The target was a TIR domain-containing protein from Chloroflexota.

Target sequence: MGKTELHDERNRPDAIVLEGESSGRSRPKLARDTVYINYAAADEESAQRIASDLEKSGLAVWLHDHDPEDVNWSSGVHPALKECSRMVFLLSGNGNGEDQVQAAWEFFKQARKPIVIAQLEAIDPPDPIRRSPRYDVSGDYKSAFRQMLGALSA

Starting minibinder sequence: MITREEFRRAFRRFYRRNRRRLEELVREARRYDSRDDKYEALSYYLYDFKRGFWLVVKERYPNAFRNPEIREEKRELLRRLLRKLLRKLFR

Predicted starting complex, target first:
């Protein structure tokens, strides 16, 4: 095994698992309850903090990829969007004009998968997800995070 | 505050440390039948690499990703890595 258990600093849940039931062929998939973390590129520090805290809480995460592969997926979207069950969307003014970030929450909305909003700034969410639960992580972070985690686990 | 050059060196060091594992993962992905399955496998394996690198950088330079120049350098380095791995995957 090439990875060292001595360097697993966070004891984080693996987002990627092998499901090996087909005839001699396993392929990687995301763990069933993996949380998709959707964020503007400028909010990467906040996204990584929230991702780390979700992982410490026992949830596998997939951070939105701002450098996606230039490939035509047969489903029309990156497979992580299909496989994640829940989304945390980081809301800030930095998200304006990021088409891939918008496409990600649009996919979740259309797939009727839950979206919770981690509010980084006091701005209105996009109209289509205005009713999603919001948690102000720019204020009392610990309290907001705990509430958001409860919503993700419901 | 990490510089672009220090960031590139950190990335290259992390890549060298993980090069054989990445090559093994590419060989595993070649065994899938369809182009989409190969891309999915590579994308998921590369995600693990990206997260490992983020943790190494964050631990030593907690504020690195507040710097747009570092974010752009990350994007450029990852794009070059992806192109290299795709060439190996389809050759």

The structures and binding effects described here, however plausible, were computed and never measured.

Variant 1: K50→Y, W54→R and K74→N in the binder, made together, were predicted to weaken binding severely. In the starting design, K50 and W54 on the binder's second helix had formed a salt bridge to the target's D65 and packed against its Q48 and L63, respectively. K74, on the third helix, had paired with the target's E44. The variant could not be placed reliably on the target, so there were no new contacts to compare. Removing charge pairs along with an aromatic surface may have been too much at once, but no single edit could be blamed. The starting design remained the baseline.

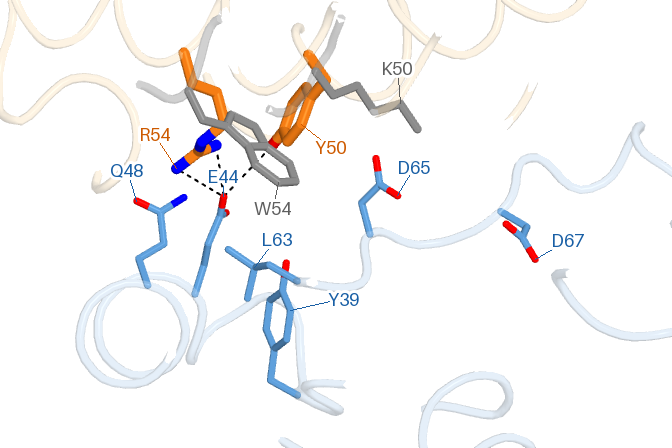
The binder's W54→R and K50→Y are shown near the target's E44, Q48, L63 and D65, with old side chains in gray, new ones in orange and target residues in blue. Here and below, any dashes link polar atoms that lie close in one sampled model; only those that persist from model to model count as bonds in the text.

In variant 2, when A41→E was applied to the binder, predicted binding went down. The small alanine on the second helix had rested against P28 in a target loop, whereas glutamate only grazed the target's G24. The binder shifted, and its Y45 also came off P28, while its E40 lost a salt bridge to the target's R27. A longer, charged side chain probably did not suit this close approach to a proline ring. The edit was dropped.

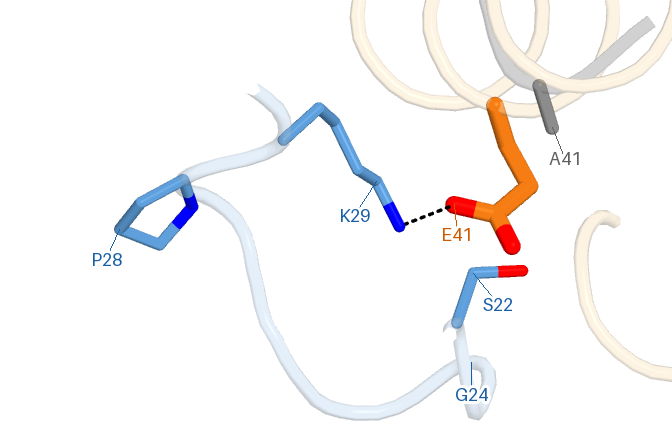
The binder's A41→E is shown with the target's S22, G24, P28 and K29.

With W54→F, variant 3 was expected to bind more tightly. Tryptophan had lain against the target's Q48 and L63, and phenylalanine lay against E44 and Q48 instead. Elsewhere, the binder's D37 and E40 gained packing on the target's R27, and its K50 gained a hydrogen bond to the backbone of the target's D67. The salt bridge from the binder's K74 to the target's E44 was lost. The smaller ring may have kept a useful aromatic surface while letting the rest of the helix settle closer. This variant became the baseline.

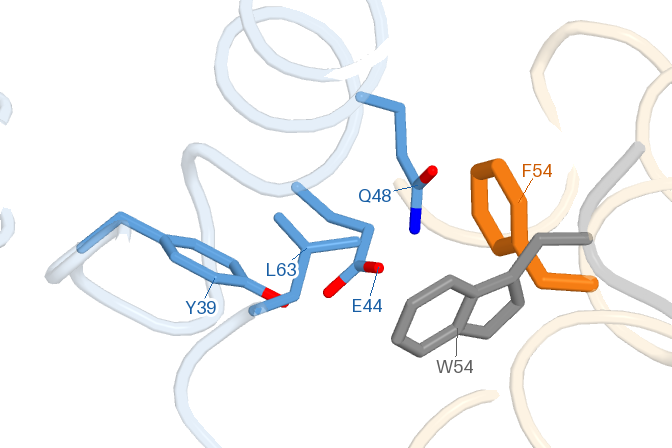
The binder's W54→F is shown with the target's Y39, E44, Q48 and L63.

For binding to the target, Y47→S in variant 4 was predicted to be highly detrimental. This tyrosine, on the binder's second helix, had covered W62 and L63 on a target strand and hydrogen-bonded to the backbone of L63. Serine kept only the contact with W62. The binder moved, and its A41 and Y44 lost their packing on the target's P28. New salt bridges to the target's E44 and E45 did not compensate. Serine was presumably too short to cover the hydrophobic patch or reach the strand's backbone, and Y47 was kept.

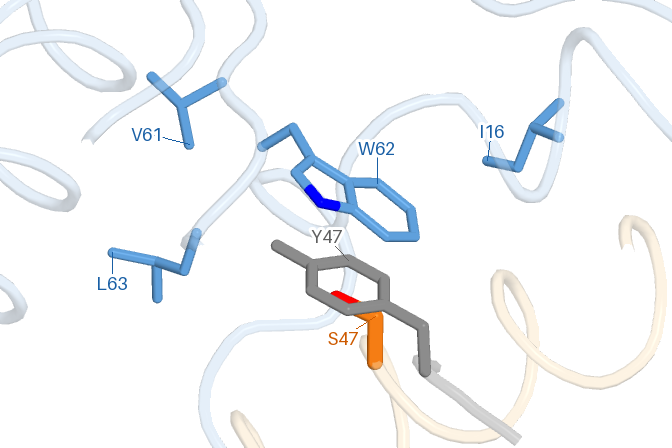
The binder's Y47→S is shown with the target's I16, V61, W62 and L63.

In variant 5, V56→G left the binder less potent at binding than the baseline, according to the prediction. Neither valine nor glycine made a lasting contact with the target. Other interactions rearranged: the binder's K50 lost its hydrogen bond to the target's D67 backbone, and its D48 came near the like-charged D14 of the target. Direct contacts at position 56 did not explain the result. Glycine favors helices poorly and offers no side chain for internal packing, so it may have loosened the second helix. The baseline was unchanged.

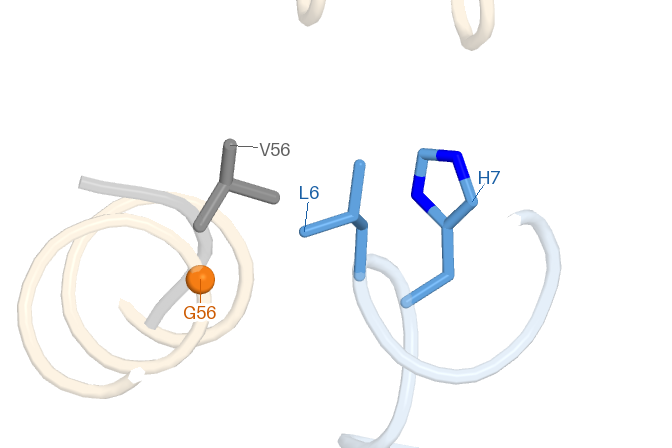
The binder's V56→G is shown with the target's L6 and H7.

Y44→L, in variant 6, appeared to impair predicted binding. The binder's tyrosine had sat in a pocket lined by the target's I16, P28, K29, L30, W62, H78, P79, A80 and E83, with hydrogen bonds to E83 and the backbone of A80. Leucine touched only R27, L30 and W62 and could make neither bond. The binder's neighboring A41 and Y45 also lost hold of the target's P28. Hydrophobicity alone seemed insufficient for a pocket that accommodated both a broad ring and a polar tip. The edit was not carried forward.

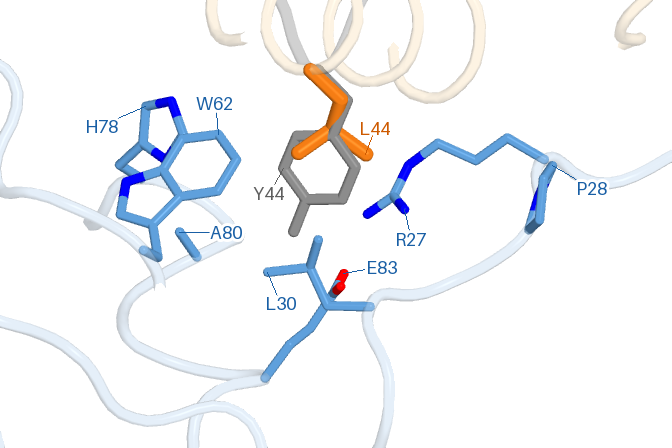
The binder's Y44→L is shown with the target's R27, P28, L30, W62, H78, A80 and E83.

Variant 7: R71→Y in the binder was predicted to weaken binding sharply. Arginine, on the third helix, had only brushed the target's A41, while tyrosine packed against both A41 and E44. Farther away, however, the binder's D37 and E40 lost their packing on the target's R27, and its K50 lost the bond to the target's D67 backbone. All of these had been gained with W54→F. The rigid ring may have won local contact at the expense of the wider fit, although other contacts also formed and the size of the drop was not fully explained. R71 stayed.

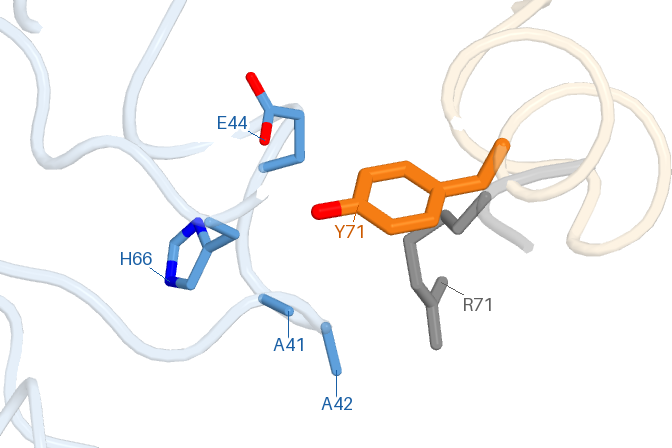
The binder's R71→Y is shown with the target's A41, A42, E44 and H66.

When Y44→E was applied in variant 8, computed binding fell steeply. Tyrosine had filled the pocket around the target's L30 and W62 and bonded to its A80 and E83, but the glutamate variant yielded no dependable bound structure. Glutamate would have put a negative charge among largely nonpolar groups and near the target's acidic E83. Taken with the leucine result, this suggested that losing the ring was costly and that adding a charge made matters worse. The baseline kept Y44.

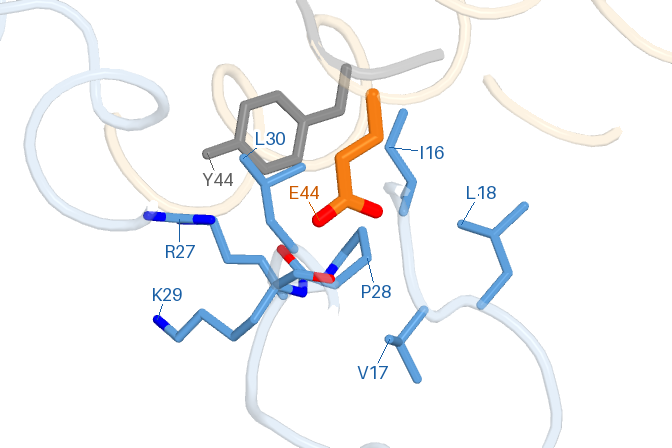
The binder's Y44→E, laid onto the earlier design's pose, is shown with the target's I16, R27, P28, K29 and L30.

With L55→H, variant 9 was expected to bind the target more tightly. In the baseline, this leucine on the second helix had made only glancing contact with the target's L6. Histidine packed against the target's R12 and hydrogen-bonded to its E55. The binder repositioned, and its Y32 and D36 gained hydrogen bonds to the target backbone at S26 and S74, respectively, although its E40 lost some packing. A polar side chain plausibly suited these charged surroundings better than leucine had. The variant became the baseline, carrying F54 and H55.

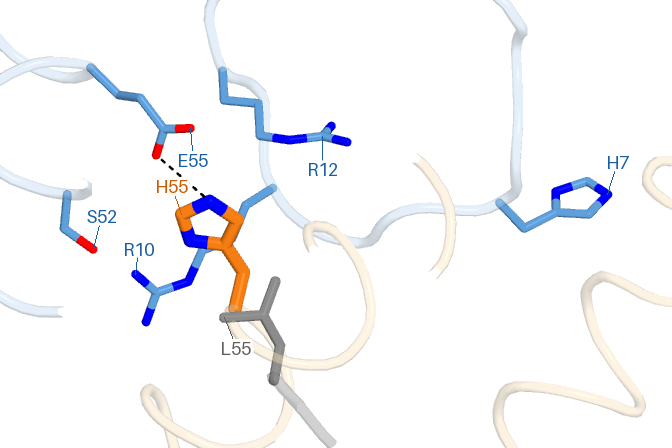
The binder's L55→H is shown with the target's H7, R10, R12, S52 and E55.

For binding to the target, the combination of F49→Y, H55→R and K58→V in variant 10 was predicted to be beneficial. All lay on the binder's second helix. F49 had skimmed the target's L6, and tyrosine made no persistent contact. Arginine at 55 gave up histidine's contacts with the target's R12 and E55 and only brushed Q48. K58 had paired with the target's E45 and packed on Q48, while valine lost the salt bridge but nestled against E44, E45 and Q48. The binder shifted again, restoring the packing of its E40 on the target's R27 and W73.

Valine's fit against the nonpolar stems of those helical side chains was a possible contributor, but no edit was isolated. The result did suggest that histidine's hydrogen bond was dispensable. All three edits entered the baseline.

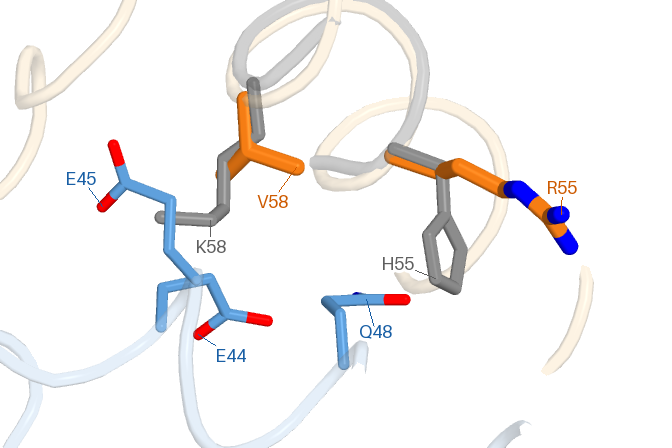
The binder's K58→V and H55→R are shown with the target's E44, E45 and Q48, with the old binder laid onto the new pose.

In variant 11, R31→E left the binder about as potent as the baseline in predicted binding. Arginine, on the first helix, had scarcely met the target's R25. The glutamate residue formed a backbone hydrogen bond with R25, but no salt bridge appeared despite the opposite charges. The binder's N18, R21 and Y49 picked up packing on the target's L6, without evident benefit. Side-chain charge seemed to matter little at this edge of the interface, and the edit was not adopted.

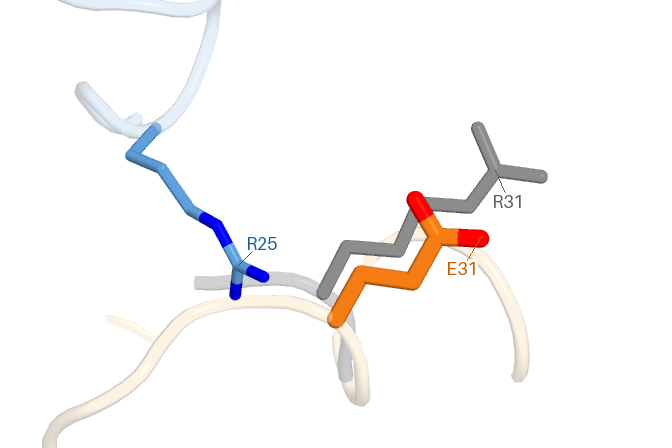
The binder's R31→E is shown with the target's R25.

E40→M, in variant 12, appeared to impair computed binding heavily. Glutamate, on the binder's second helix, had packed against the target's R27, W73 and P79, formed a salt bridge with R27, and hydrogen-bonded to both the side chain and backbone of S74. Methionine preserved the packing but none of the polar bonds. The binder shifted, and a new salt bridge from its D37 to the target's R27 did not make up the loss. Filling the space was apparently not enough where polar target groups needed partners. The baseline retained E40.

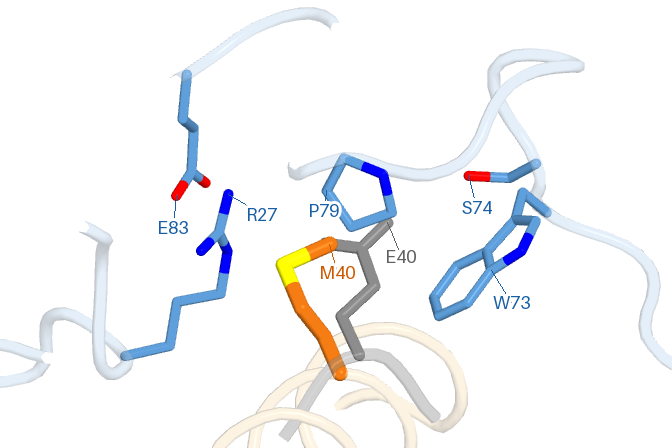
The binder's E40→M is shown with the target's R27, W73, S74, P79 and E83.

Variant 13: Y39→L, Y44→Q and K50→H in the binder were together predicted to weaken binding greatly. Y39 had packed on the target's V71, Y44 had occupied the pocket beside its W62, and K50 had held its D65 and the backbone of D67. No convincing complex emerged for the variant. The earlier replacements of Y44 made glutamine a likely contributor, but the shares of the individual edits could not be separated. None was kept.

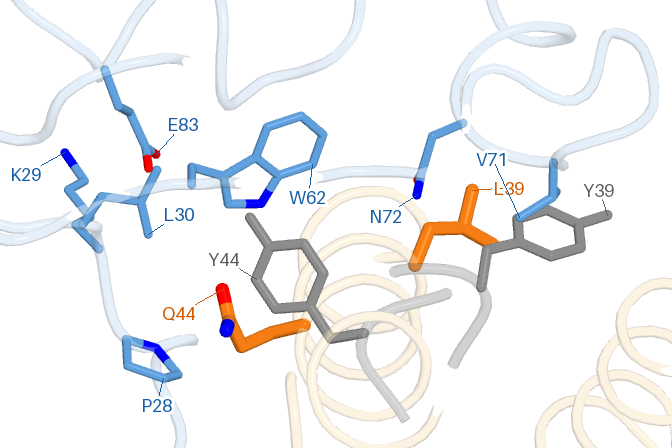
The binder's Y44→Q and Y39→L are shown with the target's P28, K29, L30, W62, V71 and E83.

When E40→R was applied in variant 14, predicted binding stayed roughly flat. The reversal removed glutamate's salt bridge to the target's R27 and its bonds to S74, and it placed a positive charge near R27. In exchange, arginine formed a salt bridge with the target's E83 and a hydrogen bond to the P28 backbone, while packing on R27, P28 and P79. Because the site offered partners of both signs, either charge could apparently work, whereas methionine had been unable to engage them. With no clear gain, E40 remained in the baseline.

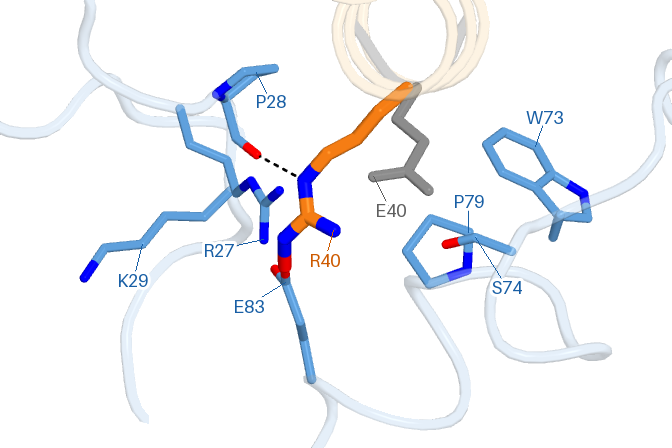
The binder's E40→R is shown with the target's R27, P28, W73, S74, P79 and E83.

With K74→V, variant 15 was expected to bind about as tightly as the baseline. By this stage, the lysine on the third helix packed against the target's D67 and formed a salt bridge with it. Valine had no stable contact, but the binder's K50 took over the salt bridge to D67 while losing its bond to that residue's backbone. This handover may explain why the loss was tolerated. The edit was not adopted.

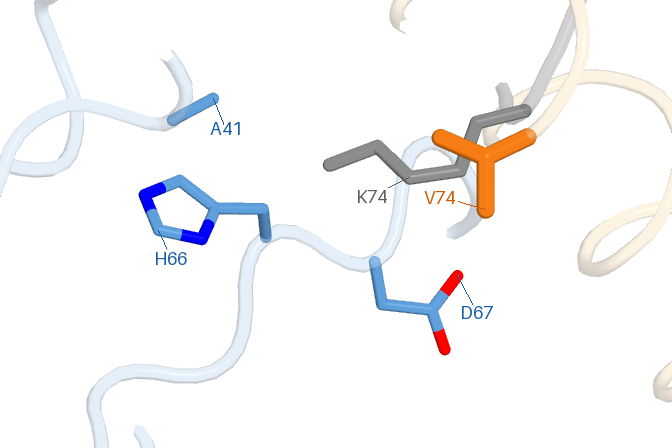
The binder's K74→V is shown with the target's A41, H66 and D67.

The best design overall was variant 10, which differed from the start by F49→Y, W54→F, L55→R and K58→V. It was predicted to bind far better than the starting design, and its interface was modelled with confidence.

Final sequence: MITREEFRRAFRRFYRRNRRRLEELVREARRYDSRDDKYEALSYYLYDYKRGFFRVVVERYPNAFRNPEIREEKRELLRRLLRKLLRKLFR

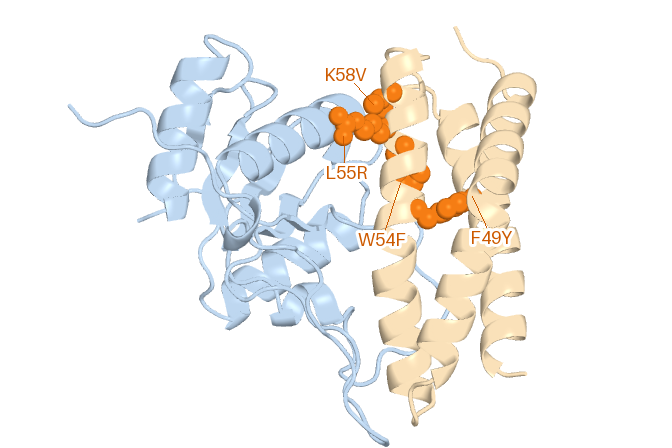
The whole final complex is shown with the target in pale blue, the binder in pale orange and the side chains that differ from the start as orange spheres.

The predictions favored an interface carried mainly by the binder's second helix. They favored tyrosine at 44, filling the pocket around the target's L30 and W62 and bonding to A80 and E83, and tyrosine at 47, covering the target's W62 and L63. Binder position 40 did best with a long, charged side chain that could form polar bonds, either glutamate or arginine. Position 41 preferred small alanine to glutamate against the target's P28. Along the target helix bearing E44, E45 and Q48, phenylalanine was favored over tryptophan at binder position 54. Valine at 58, polar residues at 55 and lysine at 50, facing the target's D65, belonged to the better designs, though valine and lysine were never tested in isolation. Binder positions 31 and 74 tolerated change.

The predictions argued against replacing either anchoring tyrosine with a smaller residue, placing an acid at 41 or 44, leaving position 40 nonpolar, putting glycine into the helix at 56, or substituting tyrosine at 71, where added local contact came with weaker modelled binding overall.